# Nanobody mutations against bacterial arsenate reductase

An isoleucine on a helix near the C-terminus of bacterial arsenate reductase marks this nanobody's site, with leucines, a tyrosine and several charged residues nearby. All structures and binding changes described here come from computational prediction, not from laboratory measurement.

Target sequence: MSWKSEADTIKELSPKHILFLCVANSARSQMAEGIARKLAPKGTIISSAGSRPSKVNPHSVDVLQEIGIDISSHISKSVDSVDPQGVDIVITLCAEEVCPVFWGSAKLFHWGLPDPTSELDSFRAVRDELLKRLIYLFRK

Starting nanobody: QVQLQESGGGLVQAGGSLRLSCAVSGITGGQYVIYWYRQAPGKQRELVAIITDDDFIIYADSAKGRFTISRDNTKNTVYLQMDNLKPEDTAVYYCNADTDDGDYWGQGTQVTVSS

Backbone model:
């Protein structure tokens, strides 16, 4: 039930493509994509998308830059634009929202995180939680 | 039970150096990641540096180039070497261990940098 046991399951699957989903693909999933790309083994494809895409929140860019991760070139995009046949793992980040449905055979995991507020510190809190989870997921 | 003890804090003049230690005890197996955080009065706690058990390292921009995190596995101790200290580095410094069994915090060590 814990996110650590789910991460252990994901490790056992040795995924080649992990997709992070939230609603807007502006904060939680964008930060997850940036962190995961820094940590994932070479050759692992990391992507993100949303059910109602908007734009990457500038706070997402700012808080990742504070730890040396540059997502300034990231684009918010629709889950419908993602080719499902290559995706091994989907991690949804919606806490209380209706999570996007993803077509395909990917194994689904739910890491519900609060959507950050307009405050920069709220984005830092989400970033730090994602750091802990993704470091755990990708450590050897 | 896992326990963390920070040490090495103190008063130092600007431009000086300190070496903080985070001694980890009670680990019976598994892997763990050490985070250094700091908290200045009236501010929220902020990340300083991370070291994993396979020595992958992340620094906050505020620490990059001045602070060095390292691990001595024979002593189960993680160090934070802090060089060229500035008054804005004044804070209580905490280590945090994220382990297979849980998330553990030390009590903190005070660093005060005088101008």
């Amino acid at each position: 039930m814990s996110w650590k046991s789910e991460a252990d399951t994901i490790k056992e699957l040795s995924p080649k493509h992990i997709l992070f989903l939230c609603v807007a693909n502006s904060a939680r999933s964008q930060m997850a994509e940036g962190i995961a790309r820094k940590l994932a083994p070479k050759g692992t494809i990391i992507s993100s998308a949303g059910s109602r895409p908007s734009k990457v929140n500038p706070h997402s860019v700012d808080v990742l830059q504070e730890i040396g991760i540059d997502i300034s070139s990231h684009i918010s995009k629709s889950v419908d634009s993602v080719d499902p046949q290559g995706v091994d793992i989907v991690i949804t980040l919606c806490a209380e929202e209706v999570c996007p449905v993803f077509w395909g055979s990917a194994k689904l995991f739910h890491w519900g995180l609060p959507d950050p507020t307009s405050e920069l510190d709220s984005f830092r809190a989400v970033r730090d939680e994602l750091l802990k989870r993704l470091i755990y997921l990708f450590r050897k | 039970q896992v326990q963390l003890q920070e040490s090495g804090g103190g008063l130092v003049q600007a431009g000086g150096s300190l070496r903080l230690s985070c001694a980890v005890s009670g680990i019976t197996g598994g892997q763990y990641v050490i985070y250094w955080y700091r908290q200045a009065p009236g501010k929220q706690r902020e990340l300083v540096a991370i070291i994993t058990d396979d020595d992958f390292i992340i620094y906050a921009d505020s620490a990059k180039g001045r602070f060095t995190i390292s691990r001595d596995n024979t002593k189960n101790t993680v160090y934070l070497q802090m060089d060229n200290l500035k008054p804005e580095d004044t804070a209580v410094y905490y280590c945090n261990a994220d382990t297979d069994d849980g998330d553990y915090w030390g009590q903190g060590t005070q660093v005060t940098v005088s101008s």

Numbering runs sequentially along each chain and follows no antibody scheme. Each round mutates the template, meaning the best design so far, and is compared with it.

## Round 1: leucine in place of Val33, arginine in place of Tyr35

In the binder's CDR1, Val33 grazes target Ile135 and Arg139, and Tyr35 grazes target Leu131, Lys132 and Ile135. The mutations are predicted to destabilize the complex greatly. No reliable pose emerges, so the cause is uncertain, though arginine may be repelled by target Lys132.

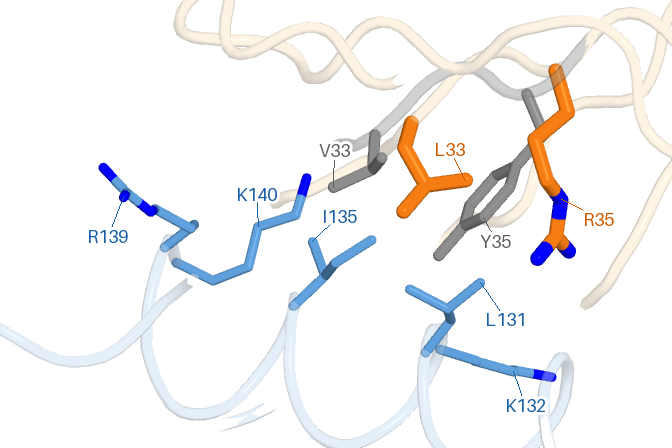
Leu33 and Arg35 with target Leu131, Lys132, Ile135 and Arg139, showing old side chains in gray, new ones in orange and target residues in blue. Each close-up shows one of several predicted models, with close polar atoms joined by dashes; some don't hold up in repeat predictions, and the text doesn't count them.

## Round 2: lysine in place of Tyr35, tryptophan in place of Thr52

Binder Tyr35 and CDR2 residue Thr52 both brush target Ile135. Predicted affinity is lower, and the template stays.

Trp52 lies against target Leu39, Ile135 and Arg139, while Lys35 only skims Ile135. Despite new polar bonds elsewhere, binder Ile50 and Phe56 lose their packing on target Ile135 and Leu39, respectively. The bulky ring may displace its neighbors.

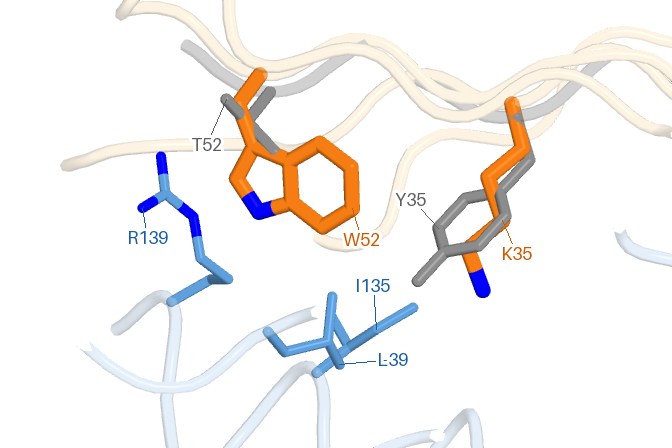
Trp52 and Lys35 with target Leu39, Ile135 and Arg139, the old binder superimposed on the new pose.

## Round 3: arginine in place of Ile50, threonine in place of Ile58

In CDR2, Ile50 rests on target Ile135, and Ile58 lightly meets target Lys38, Leu39, Ile67 and Leu131. The pair is computed to be highly unfavorable, leaving no dependable placement. Charged and polar side chains probably suit this largely hydrophobic patch poorly.

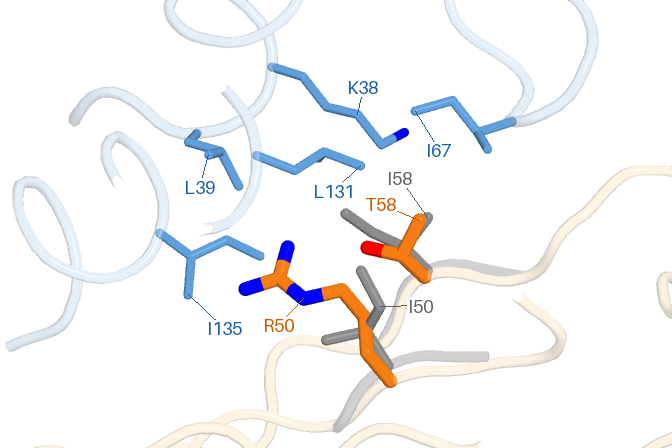
Arg50 and Thr58 overlaid on the earlier pose, with target Lys38, Leu39, Ile67, Leu131 and Ile135.

## Round 4: glutamate in place of Thr28, tryptophan in place of Gln31

In CDR1, Thr28 has no lasting target contact, and Gln31 hydrogen-bonds to the backbone of target Lys140. The modelled interaction gets stronger, and both mutations enter the template.

Trp31 packs against target Tyr136 and Arg139, Glu28 finds no steady partner, and binder Gln44 loses its hydrogen bond to target Asp121. An indole ring suits aromatic and arginine neighbors, which may explain the gain, although the mutations are not tested separately.

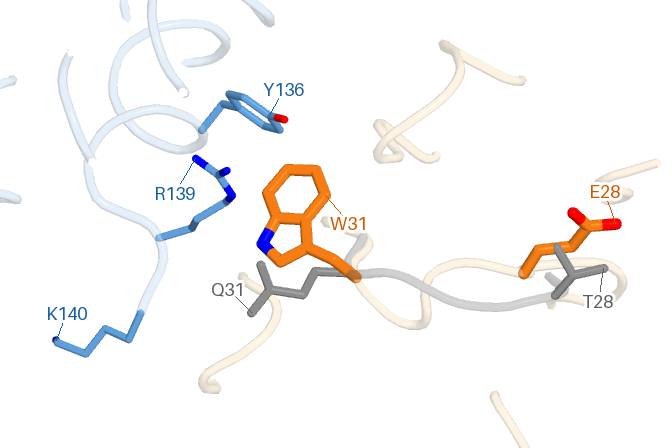
Trp31 and Glu28 with target Tyr136, Arg139 and Lys140.

## Round 5: arginine in place of Asp54

Asp54 in CDR2 sits against target Lys140. Reversing its charge is expected to hurt binding, so aspartate remains.

Arg54 keeps that contact and hydrogen-bonds to the backbone of target Leu39 and Phe138, and binder Gln44 and Asp53 gain contacts too. These additions do not explain the decline. A positive charge near target Arg139 and Lys140 may cost more than they return.

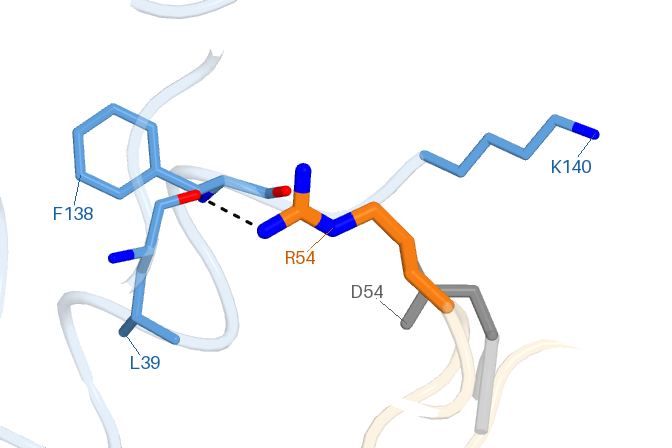
Arg54 with target Leu39, Phe138 and Lys140.

## Round 6: aspartate in place of Tyr35, glutamine in place of Asp54

Binder Tyr35 just reaches target Leu131, Lys132 and Ile135, while binder Asp54 leans on target Lys140. Predicted affinity is far lower, with no trustworthy pose. Burying a carboxylate beside hydrophobic residues could be responsible, as could removing one from beside Lys140.

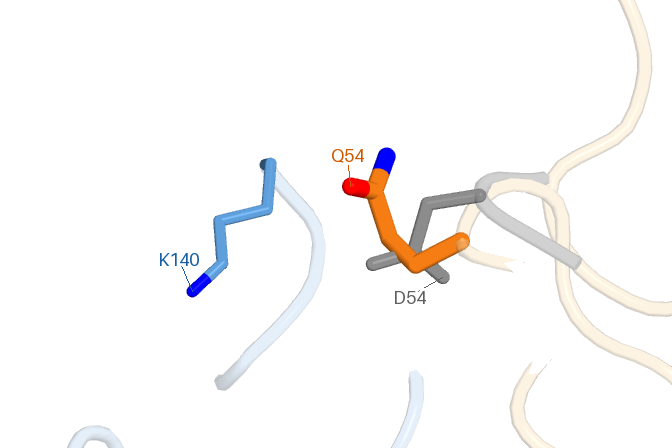
Gln54 with target Lys140.

## Round 7: phenylalanine in place of Thr52, tryptophan in place of Asp103

Binder Thr52 skims target Ile135, and Asp103 in CDR3 forms a salt bridge with target Lys132. The modelled interaction gets much weaker, and the binder cannot be placed with confidence. Tryptophan cannot keep the salt bridge, and either ring may crowd the interface.

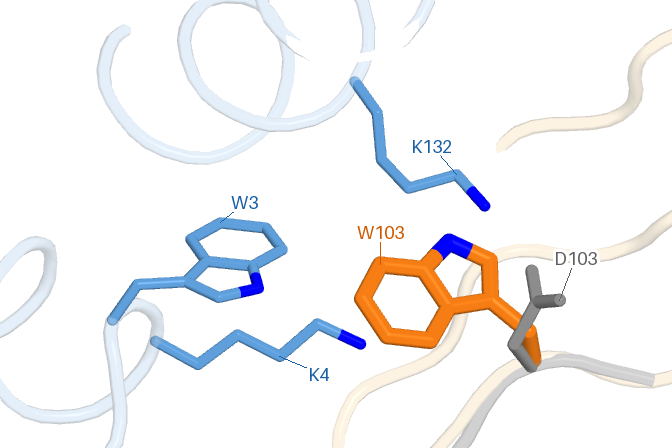
Trp103 overlaid on the earlier pose, with target Trp3, Lys4 and Lys132.

## Round 8: arginine in place of Ile50, threonine in place of Tyr59

In CDR2, Ile50 covers target Ile135, and Tyr59 makes glancing contact with target Glu66 and Ile67. These mutations are expected to hurt badly, and no clear pose results. Arg50 is shared with round 3, which suggests, without isolating it, that a charge facing Ile135 is costly.

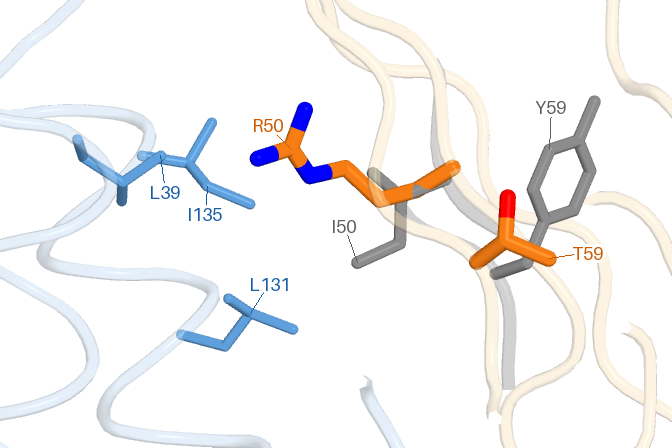
Arg50 and Thr59 with target Leu39, Leu131 and Ile135.

## Round 9: asparagine in place of Thr99

Thr99 in CDR3 hydrogen-bonds through its backbone to target Lys4. The mutation is predicted to stabilize the complex and joins the template.

Asn99 makes the same backbone bond, so local contacts do not account for the gain. Binder Tyr35 now packs against target Ile135, hinting that a change in the loop lets the nanobody sit more snugly.

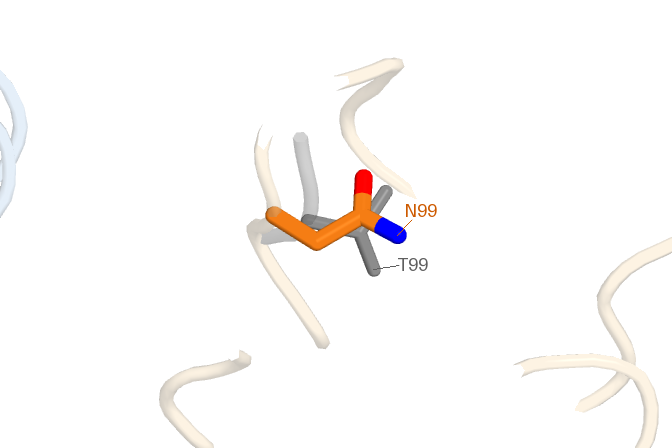
Asparagine in place of Thr99, with no target residue near enough to draw.

## Round 10: aspartate in place of Trp31, phenylalanine in place of Asp98

Binder Trp31 lies on target Tyr136 and Arg139, and Asp98 in CDR3 forms a salt bridge with target Lys4. Predicted affinity is about the same, and the template is kept.

Asp31 makes a salt bridge with target Arg139, and Phe98 packs against target Trp3, Lys4 and Tyr136. Binder Ile58 loses its packing on target Ile67. One position trades packing for charge pairing and the other does the reverse, so the effects may cancel.

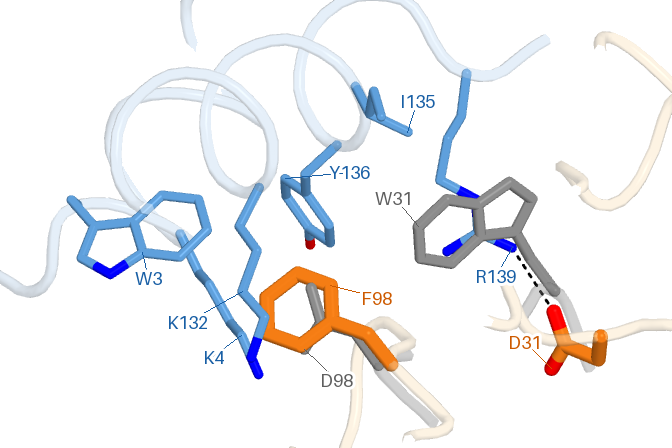
Phe98 and Asp31 with target Trp3, Lys4, Tyr136 and Arg139.

## Round 11: aspartate in place of Val33, methionine in place of Ile58

In the template, Val33 rests on target Ile135 and Ile58 on target Ile67. The combination is computed to be unfavorable and is dropped.

Asp33 only grazes target Ile135 and Arg139. Met58 spreads across target Lys38, Ile67 and Leu131, while binder Phe56 loses its packing on Lys38. Poorer cover of Ile135 is a plausible cause, though methionine may contribute.

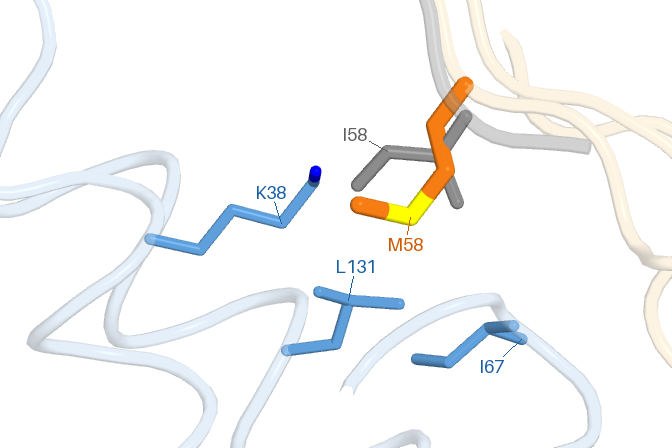
Met58 with target Lys38, Ile67 and Leu131.

## Round 12: threonine in place of Val33, glutamate in place of Asp54

Binder Val33 sits on target Ile135, and binder Asp54 now forms a salt bridge with target Lys140. Predicted affinity is higher, and both mutations carry forward.

Thr33, similar to valine in shape, stays on Ile135, which binder Trp31 also reaches. Glu54 lies along Lys140 and hydrogen-bonds to its backbone. Preserved packing together with a longer acidic side chain may fit this basic end of the target better.

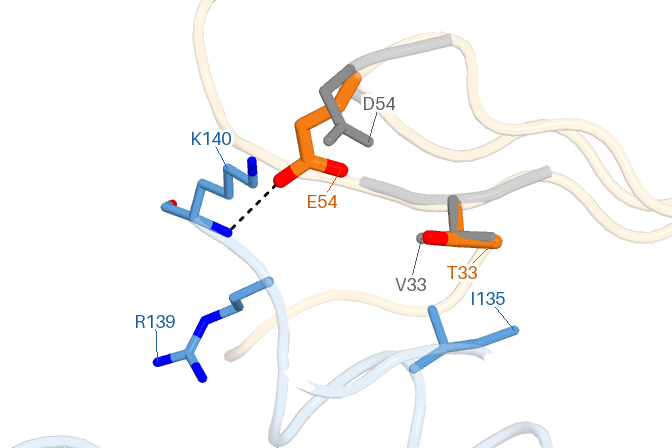
Glu54 and Thr33 with target Ile135, Arg139 and Lys140.

## Round 13: lysine in place of Tyr35, leucine in place of Tyr59

Binder Tyr35 presses on target Lys132 and Ile135, while binder Tyr59 brushes target Glu66 and Ile67. The pair is predicted to destabilize the complex severely.

Lys35 has no steady contact, and Leu59 skims target Ile67 and Gly68. Among other shifts, binder Trp31 comes off Ile135 and binder Asn96 loses its hydrogen bond to Lys132. Losing the tyrosine ring probably loosens the middle of the interface.

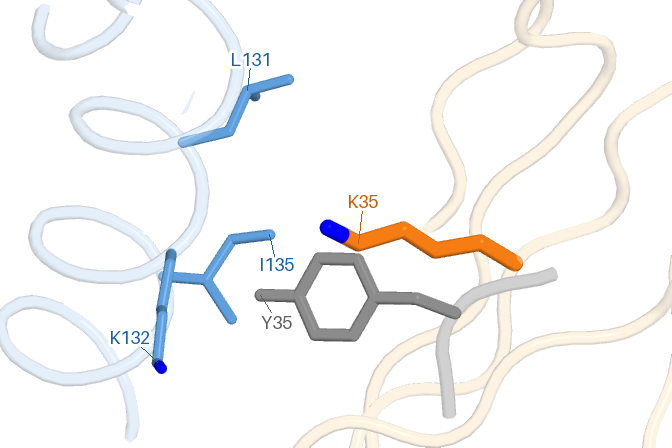
Lys35 with target Leu131, Lys132 and Ile135.

## Round 14: serine in place of Tyr35, tryptophan in place of Phe56

Binder Tyr35 contacts target Lys132 and Ile135, and Phe56 in CDR2 covers target Lys38 and Leu39. The modelled interaction gets far weaker.

Trp56 keeps those CDR2 contacts and adds target Ile135, but Ser35 makes no lasting contact. Binder Thr33 loses its packing on Ile135, and binder Asn96 its bond to Lys132. Since serine is neutral, the trouble at position 35 seems to go beyond charge to the missing ring itself.

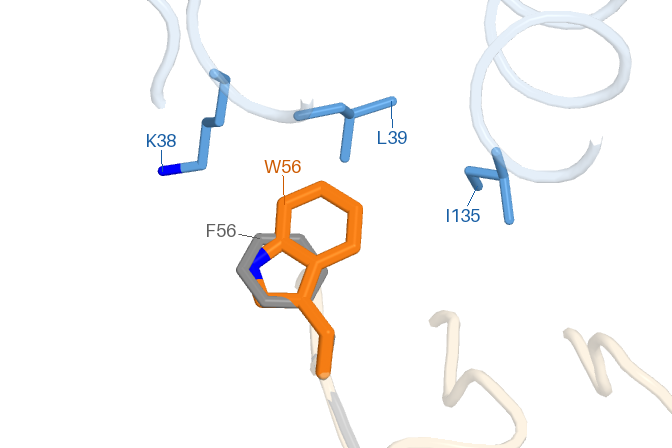
Trp56 with target Lys38, Leu39 and Ile135.

## Round 15: alanine in place of Ile34, methionine in place of Phe56

Ile34 in CDR1 has no steady target contact, and binder Phe56 lies against target Lys38 and Leu39. The mutations are computed to be favorable, and both enter the template.

Ala34 also stays clear of the target, Met56 retains only Leu39, and binder Trp31 stops packing against target Ile135. The contacts do not explain the improvement; a flexible methionine or a subtle shift within the nanobody may ease the fit.

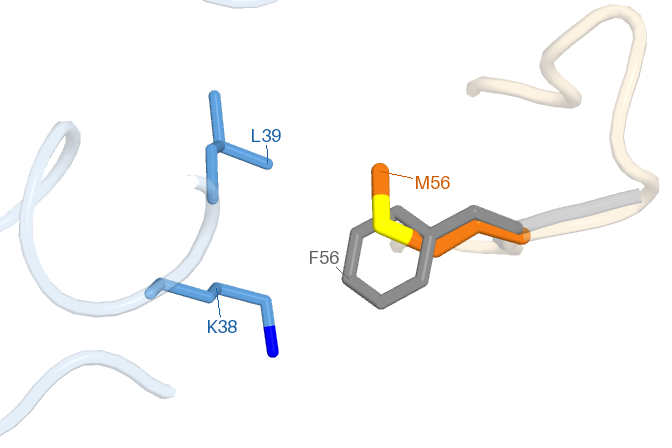
Met56 with target Lys38 and Leu39.

## Round 16: arginine in place of Trp31, serine in place of Asp100

Binder Trp31 rests on target Tyr136 and Arg139, and Asp100 in CDR3 also meets Tyr136. The modelled interaction is essentially unchanged, so the template stands.

Ser100 keeps the Tyr136 contact, while Arg31 finds no stable partner. The tryptophan's packing appears dispensable here, unless serine compensates for its loss.

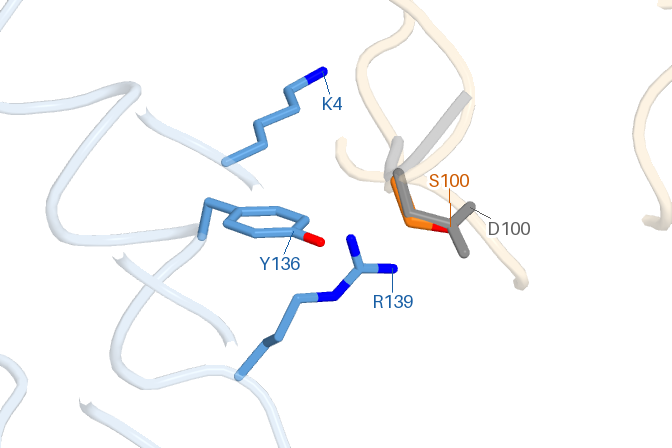
Ser100 with target Lys4, Tyr136 and Arg139.

## Round 17: tyrosine in place of both Thr52 and Ile58

In CDR2, Thr52 lightly contacts target Ile135, and Ile58 fits against target Lys38 and Ile67. The change is expected to hurt binding greatly and yields no reliable pose. Crowding is a likely cause, consistent with the other aromatic residues tried at position 52, though none is tested alone.

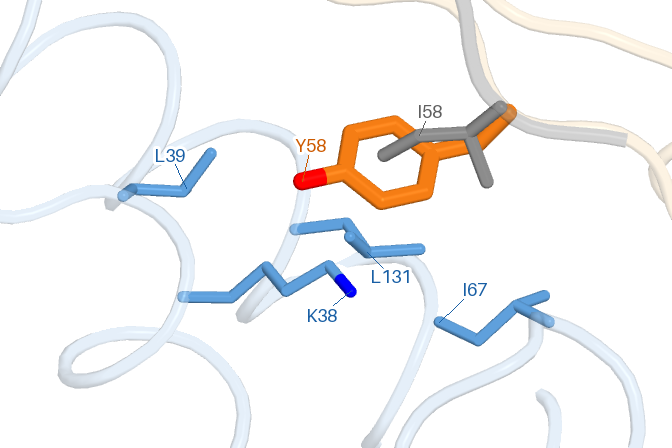
Tyr58 with target Lys38, Leu39, Ile67 and Leu131.

## The resulting design

The best design is the template from round 15, with far higher predicted affinity than the starting nanobody. It carries Glu28, Trp31, Thr33, Ala34, Glu54, Met56 and Asn99, and its interface is modelled with confidence.

Final sequence: QVQLQESGGGLVQAGGSLRLSCAVSGIEGGWYTAYWYRQAPGKQRELVAIITDEDMIIYADSAKGRFTISRDNTKNTVYLQMDNLKPEDTAVYYCNADNDDGDYWGQGTQVTVSS

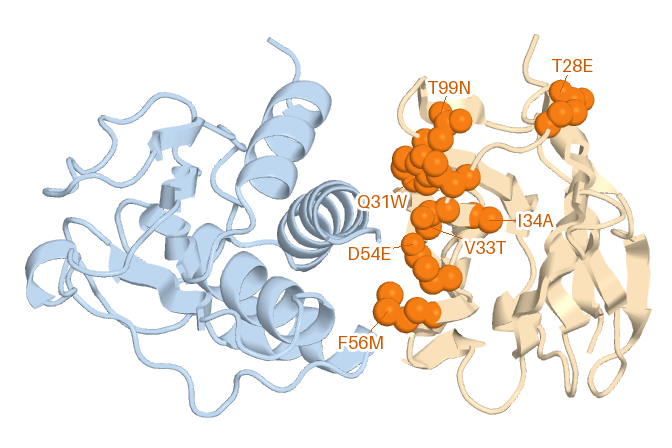
The final complex, with the target in pale blue, the binder in pale orange and side chains that differ from the start as orange spheres.

## What this target wants from a binder

The predictions favor uncharged, closely fitting side chains around target Ile135: a small branched residue at binder position 33, tyrosine at 35 and isoleucine at 50. Alongside them, medium-sized hydrophobic residues serve well, with binder Met56 on target Leu39 and binder Ile58 on target Lys38 and Ile67.

Around this core, they favor acidic or polar partners for the target's lysines. Binder Asp103 and Asn96 engage Lys132, binder Glu54 meets Lys140, and binder Asp98 joins the backbones of Asn99 and Gly102 in holding Lys4. Framework residues Gln44 and Asp61 add contacts with target Asp121 and Glu66, respectively. Binder positions 31, 98 and 100 appear more tolerant, at least in the pairs tried.

The predictions argue against replacing binder Tyr35, putting arginine at 50 or 54, placing aspartate at 33, or adding an aromatic ring at 52 or 103. Of these, only Arg54 is tested alone, so the other warnings are inferred from paired mutations. Extra contacts are an unreliable guide: Arg54 gains bonds yet lowers predicted affinity, whereas Ala34 with Met56 gives up packing and raises it.